Biochemist: What is the target, and where does the binder sit?

Structural biologist: It is an MmcQ/YjbR family DNA-binding protein from Bacteroidales, possibly a single domain. Our 80-residue helical minibinder sits against loops and neighboring strands bearing aromatic and charged side chains. All structures and binding outcomes here are computational estimates; none has been measured.

Biochemist: The target sequence is MNIEDVRLECVSCHPAVEETFPFDDTNLVMKIGGKMFALLPLDNPDTISLKCDPALAVELRERYAGINPAWHFNKVHWIQIDISSVPDDVIRAQVAMSFSLVADKLTRKAKASLGL

The starting binder is SKKAAEKERARRERKALIRKTHKEEVAEYGGGVPDSVVEQILKDLLAIVDDMEEATPEFIAQVVRKMNRKGFAKARRAMQ

Predicted starting complex, target first:
Amino acid sequence: MNIEDVRLECVSCHPAVEETFPFDDTNLVMKIGGKMFALLPLDNPDTISLKCDPALAVELRERYAGINPAWHFNKVHWIQIDISSVPDDVIRAQVAMSFSLVADKLTRKAKASLGL
Amino acid sequence: SKKAAEKERARRERKALIRKTHKEEVAEYGGGVPDSVVEQILKDLLAIVDDMEEATPEFIAQVVRKMNRKGFAKARRAMQ
């Protein structure tokens, strides 16, 4: 997958997904309910960051050389994925997981207002 | 609640890191930049503090450095 394929995967998670640039004009941040679930660096487009279950994150980092602790975010809960070397089905699964982890922690009011 | 207090403490710590890193950048790279520009950059940084909720200290520092250096360069061009 390339970075555009990942962007499309992220926005396909839900109609309420927002594409934002909160820090600069090159780090694309995907949000649901105002909460970040993906960082896509458009100027270094081989590496993305996703939220992950801590136990699974340990397993993925051991299994795939292209999966590492995230530099930008909490290393217990975030992974960094080299999209040029990690299988596409793994990337798609982790995008869906990151979205679900963040969306599930939104308030019941926020979930209701967003159709979640 | 205990979780609300911890979240507020973490938010204050992020602001403190932003202010400290901003001050260090101004001291090292902000020579000749008007105080009004320095103040506006800090205001812009503090406005995005909640977007940094899960950010590492290293990434927060990077964002602060990028915004300061961009603002300093813009100010210097305007003074030419």
């Amino acid at each position: 997958m390339n970075i555009e394929d990942v962007r499309l995967e992220c926005v396909s998670c839900h109609p309420a997904v927002e594409e934002t640039f909160p820090f600069d004009d090159t780090n694309l941040v995907m949000k649901i309910g105002g909460k970040m679930f993906a960082l896509l660096p458009l100027d270094n487009p081989d590496t993305i960051s996703l939220k992950c279950d801590p136990a699974l994150a340990v397993e993925l980092r051991e299994r795939y050389a292209g999966i590492n602790p995230a530099w930008h975010f909490n290393k217990v809960h975030w992974i960094q994925i080299d999209i040029s070397s990690v299988p596409d089905d793994v990337i798609r699964a982790q995008v869906a997981m990151s979205f679900s982890l963040v969306a599930d922690k939104l308030t019941r009011k926020a979930k209701a207002s967003l159709g979640l | 609640s205990k979780k609300a207090a911890e979240k507020e403490r973490a938010r204050r710590e992020r602001k403190a890191l932003i202010r400290k890193t901003h001050k260090e950048e101004v001291a090292e790279y902000g020579g000749g930049v008007p105080d009004s520009v320095v103040e506006q950059i800090l205001k812009d940084l503090l406005a995005i503090v909640d977007d940094m909720e899960e950010a590492t200290p290293e990434f927060i520092a990077q964002v602060v450095r990028k915004m300061n250096r961009k603002g300093f360069a813009k100010a210097r061009r305007a003074m030419q």

What do the binder mutations Asp51Glu and Val63Ile do?

Structural biologist: This mutant is predicted to bind better and becomes the working design. In helix 2, Glu51 keeps the salt bridge to target Lys31 and the packing against target Pro22 and Phe23. In helix 3, Ile63 still meets that phenylalanine, while binder Lys66 gains a bridge to target Asp43. Neither mutation can be credited alone.

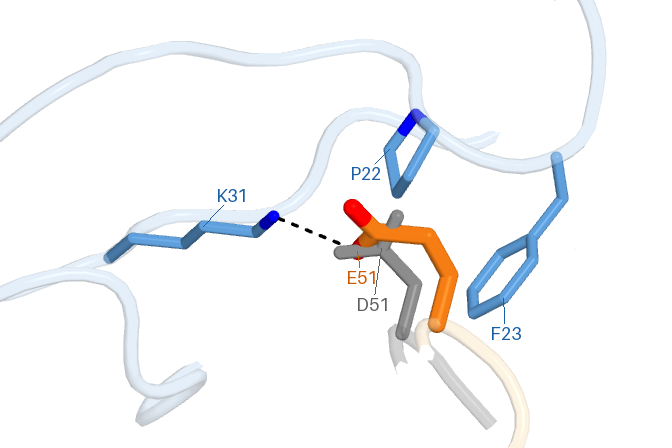
Asp51Glu beside Pro22, Phe23 and Lys31, with the old side chain gray, the new one orange and target residues blue. These views use one predicted model apiece and draw its polar contacts as dashes; only those that persist from model to model count as bonds in the text.

Biochemist: What about Glu51Arg with Glu54Arg?

Structural biologist: It underperforms badly in silico, with no reliable placement. Glu54, in the loop between helices 2 and 3, normally pairs with target Lys51 and hydrogen-bonds to target Trp78. Both glutamates face lysines, so arginines probably bring repulsion.

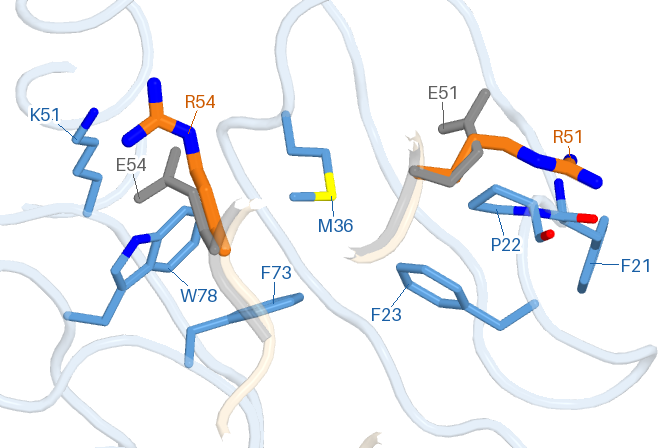
Glu51Arg and Glu54Arg overlaid on the earlier pose, near target Phe23, Lys31's neighbor Pro22, Lys51 and Trp78.

Biochemist: And Glu51Gly with Gln62Lys?

Structural biologist: That comes out far behind in the prediction. Glycine loses the bridge to target Lys31, only grazes target Phe23 and may loosen the helix. Lys62, in helix 3, lies against target Trp71 as glutamine did, making position 51 the likelier cause.

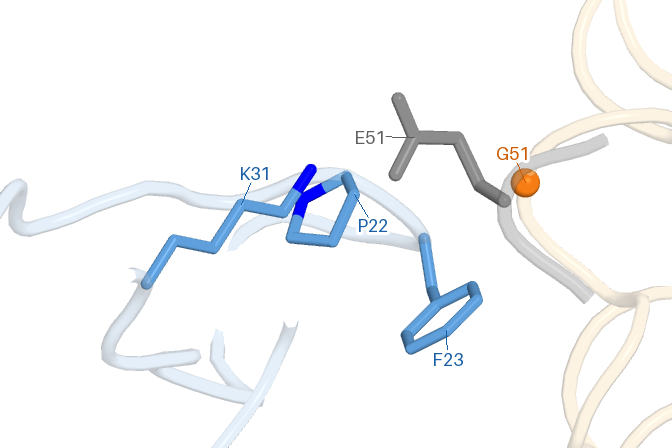
Glu51Gly with target Pro22, Phe23 and Lys31.

Biochemist: How do Glu51Ala, Lys66Tyr and Met67Leu fare?

Structural biologist: They are predicted to bind much worse. Alanine cannot pair with target Lys31. In helix 3, Tyr66 trades salt bridges to target Asp24 and Asp43 for packing on Asp24 and a hydrogen bond to target Asp25. Leu67, like methionine, only brushes target Phe23. The lost charge pairs plausibly matter.

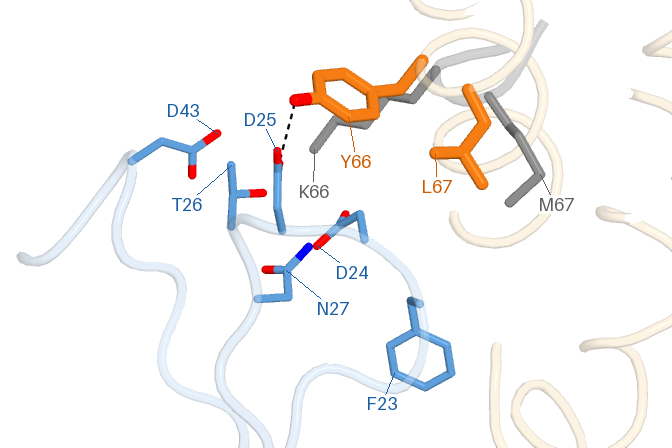
Lys66Tyr and Met67Leu near target Phe23, Asp24, Asp25 and Asp43.

Biochemist: Suppose we combine Glu51Tyr, Ala55Arg and Glu58Arg?

Structural biologist: The mutant falls far behind in the prediction and has no dependable pose. It removes the acid facing target Lys31 and puts arginines where loop residue Ala55 touched target Phe73 and Glu58, in helix 3, touched target Trp71. Charge or bulk could be responsible.

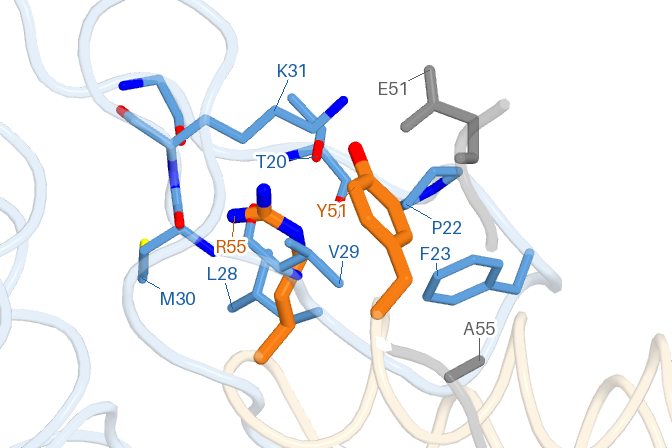
Glu51Tyr and Ala55Arg superimposed on the earlier pose, with target Pro22, Phe23 and Lys31.

Biochemist: What happens with Glu54Arg and Lys70Glu?

Structural biologist: Predicted binding is much worse, and the placement is uncertain. Glu54 paired with target Lys51, and Lys70, in helix 3, with target Asp25. Both reversals would bring like charges together.

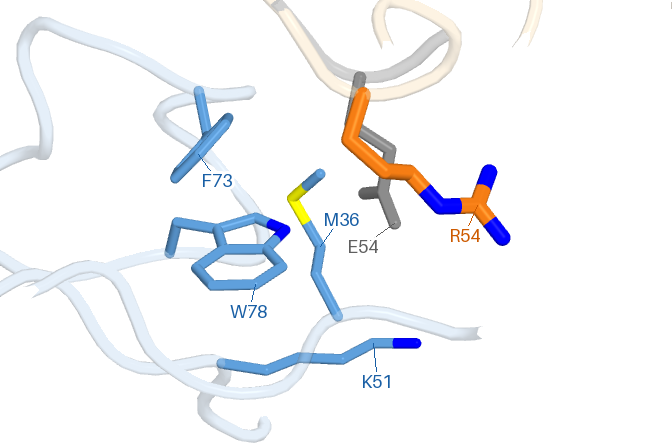
Glu54Arg among target Met36, Lys51, Phe73 and Trp78.

Biochemist: And Ile48Val with Thr56Ser?

Structural biologist: The pair underperforms in silico. Position 48, in helix 2, is marginal to the interface either way. In the loop, Ser56 preserves the hydrogen bonds to the backbone of target Trp71 and His72 but stops packing against His72. Binder Ala55 and Phe59 also lose target Phe73, suggesting that threonine's methyl group helps seat this region.

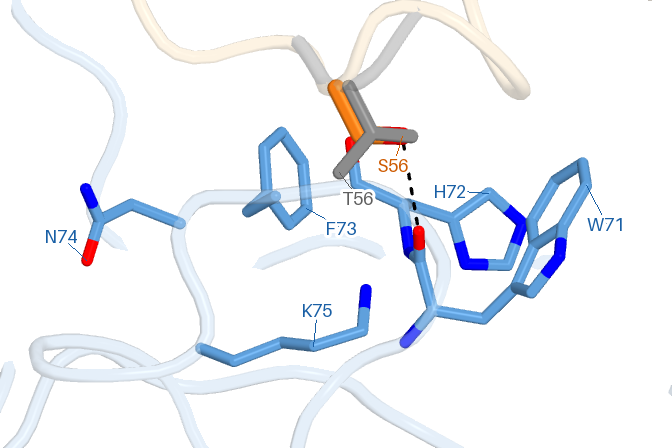
Thr56Ser alongside target Trp71, His72 and Phe73.

Biochemist: What do Glu51Asp and Glu54Asp give?

Structural biologist: Predicted binding is essentially unchanged, so the working design stays. Asp51 still bridges to target Lys31. Asp54 loses target Lys51 and Met36 but retains target Trp78 and the backbone hydrogen bond to target Asn74. A new bridge from binder Glu53 to target Lys35 may compensate.

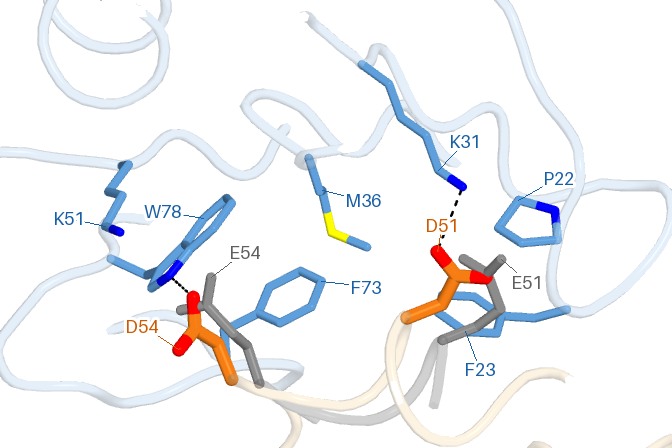
Glu51Asp and Glu54Asp with target Lys31, Met36, Lys51 and Trp78.

Biochemist: And Ala16Lys together with Glu51Asp and Glu54Asp?

Structural biologist: Again the mutant comes out about level in the prediction and is not kept. Position 16, in helix 1, makes no lasting target contact with either side chain. Here Asp54 does reach target Lys51, so the shorter acid can form that bridge.

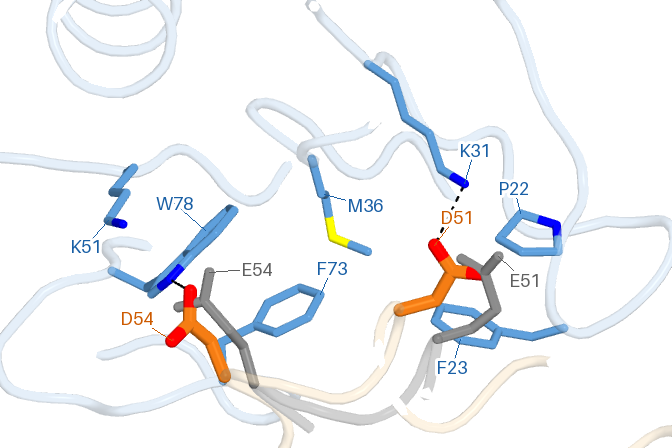
Glu51Asp and Glu54Asp near target Phe23, Lys31, Lys51 and Trp78.

Biochemist: How about Ala55Val and Phe59Asp?

Structural biologist: This one underperforms severely in silico, without a trustworthy pose. Phe59, in helix 3, nestles among target Phe23, Trp71, His72 and Phe73. Aspartate would probably bury a charge in that aromatic cluster, though valine may also contribute.

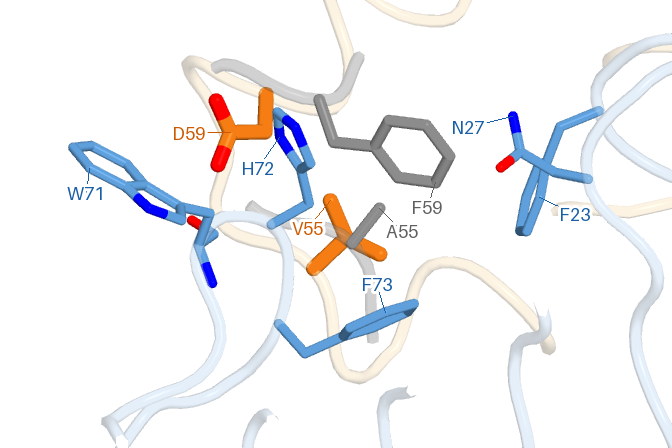
Ala55Val and Phe59Asp amid target Phe23, Trp71, His72 and Phe73.

Biochemist: What of Met52Trp, Ala55Val and Lys66Arg?

Structural biologist: Together they are predicted to bind far worse. Trp52, in helix 2, still contacts target Phe23, which Val55 now touches too. Arg66 keeps target Asp24 but loses Asp43. Binder Glu58 and Phe59 lose target Trp71 and Phe73, respectively, so added bulk may be disturbing the fit.

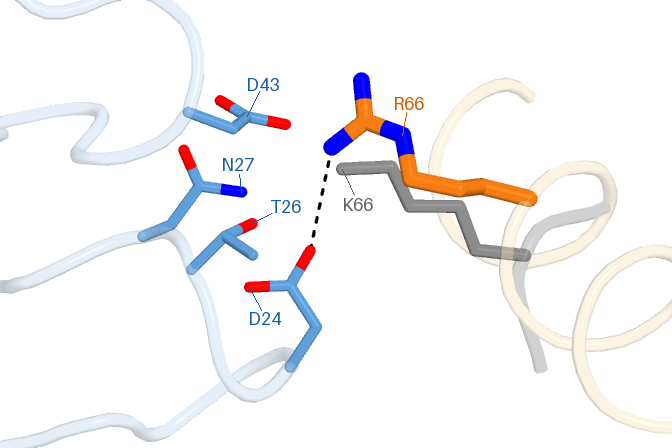
Lys66Arg near target Asp24, Thr26, Asn27 and Asp43.

Biochemist: And Glu54Arg, Ala55Ile and Phe59His?

Structural biologist: The prediction puts them far behind, with no credible placement. Arginine would face target Lys51, isoleucine adds bulk by target Phe73, and histidine makes the aromatic anchor more polar. Their effects cannot be separated.

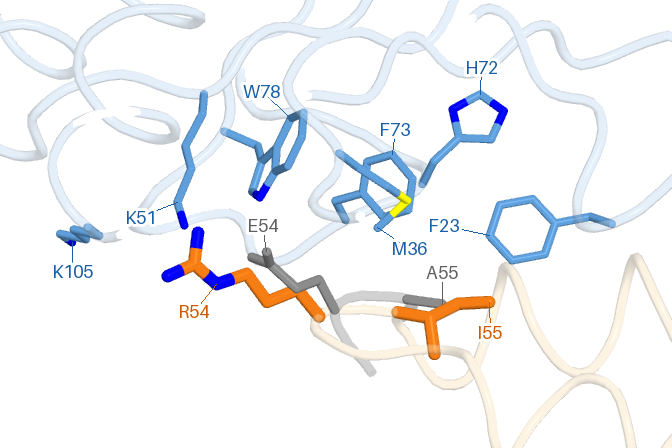
Glu54Arg and Ala55Ile laid over the earlier pose, with target Lys51, Phe73 and Trp78.

Biochemist: What about Ala55Gln with Glu58Gln?

Structural biologist: It underperforms heavily in silico, and its pose is unreliable. Alanine rested against target Phe73 and glutamate against target Trp71. Every mutant enlarging position 55 has fared poorly, hinting at limited room, although each carries other mutations.

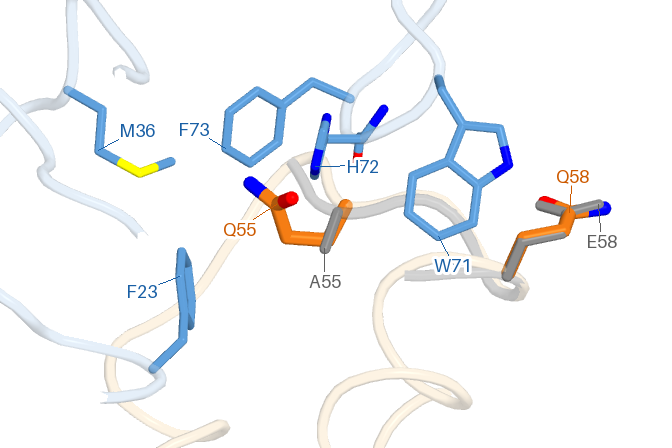
Ala55Gln and Glu58Gln overlaid on the earlier pose, beside target Trp71, His72 and Phe73.

Biochemist: How do Ile63Val, Met67Arg and Asn68Thr do?

Structural biologist: They outperform in silico, and this mutant becomes the working design. Where methionine scarcely reached target Phe23, Arg67 hydrogen-bonds to the backbone of target Pro22 and Phe23. The restored Val63 still packs against that phenylalanine, and position 68, also in helix 3, has no persistent target contact. Arginine's ability to donate hydrogen bonds to carbonyls is the likeliest explanation, though it is not isolated.

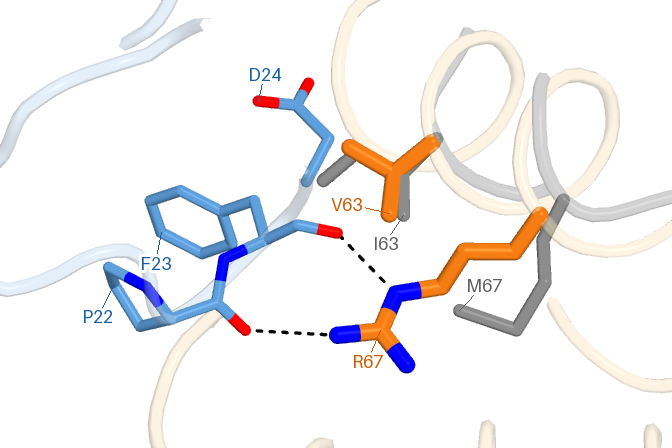
Met67Arg and Ile63Val with target Pro22, Phe23 and Asp24.

Biochemist: And Glu54Arg with Gln62Leu?

Structural biologist: That is predicted to bind much worse. Arg54 keeps the backbone hydrogen bond to target Asn74 and touches target Met36, but forfeits target Lys51 and Trp78. Leu62 maintains the contact with target Trp71, which points to the missing acid as the probable cause.

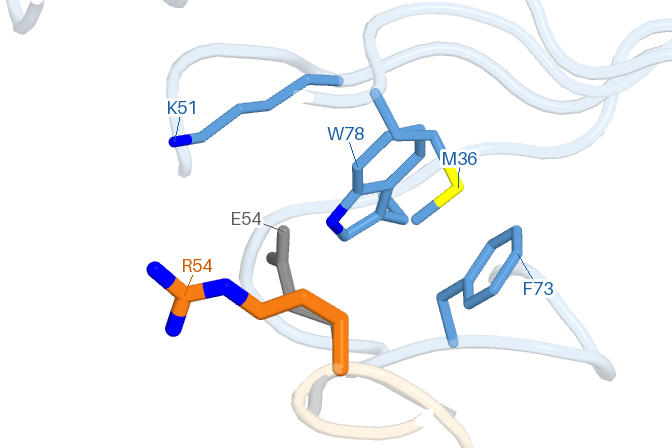
Glu54Arg beside target Met36, Lys51, Phe73 and Trp78.

Biochemist: What do Glu51Asp and Glu54Asp do in this working design?

Structural biologist: Here they come out behind in the prediction. Both aspartates keep their salt bridges, but binder Glu58 loses target Trp71, and binder Lys66 loses its packing on target Asp24 and hydrogen bond to target Thr26. Shorter acids may shift the binder; the contacts don't settle why this background is less tolerant.

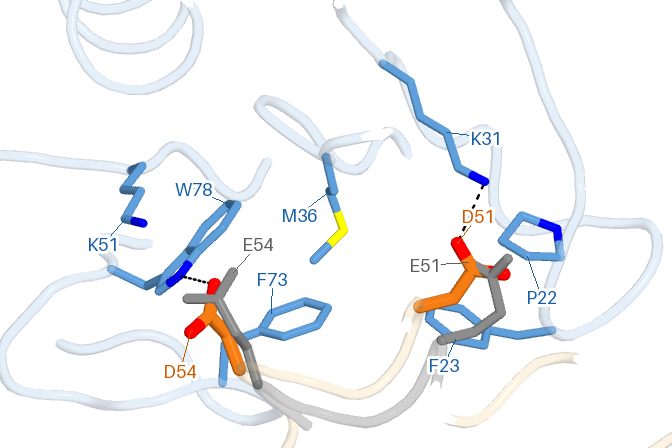
Glu51Asp and Glu54Asp with target Phe23, Lys31, Lys51, Phe73 and Trp78.

Biochemist: Which design is best overall?

Structural biologist: The working design, which differs from the start by Asp51Glu, Met67Arg and Asn68Thr. It is predicted to bind far better than the starting binder, with a confidently modelled interface.

Its sequence is SKKAAEKERARRERKALIRKTHKEEVAEYGGGVPDSVVEQILKDLLAIVDEMEEATPEFIAQVVRKRTRKGFAKARRAMQ

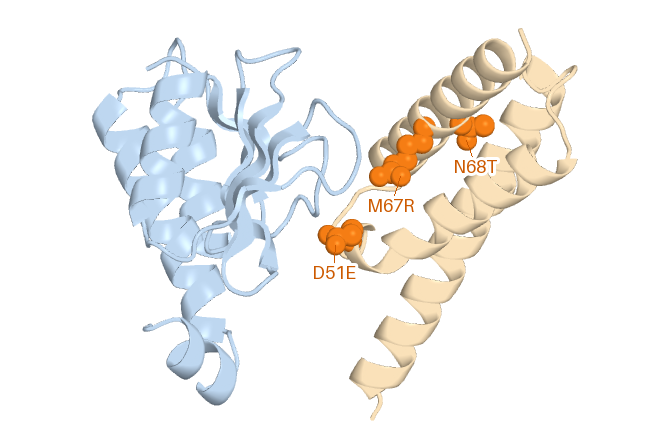
The whole final complex, with the target pale blue, the binder pale orange and side chains differing from the start as orange spheres.

Biochemist: So what does this target want from a binder?

Structural biologist: The predictions favor an aromatic anchor surrounded by matching charges. Binder Phe59 fills the cluster of target Phe23, Trp71, His72 and Phe73, supported by Met52 and Val63. In the binder's loop, they favor a small Ala55 and a Thr56 that both packs and hydrogen-bonds to the target backbone.

Binder positions 51 and 54 call for acids, preferably glutamates, facing target Lys31 and Lys51. Along helix 3, Glu58 and Gln62 rest on target Trp71, Lys66 and Lys70 pair with target Asp24 and Asp25, and Arg67 reaches the target backbone.

Since the mutations always came in groups, the cautions are inferences: avoid removing or reversing the paired charges, enlarging position 55, or making position 59 polar.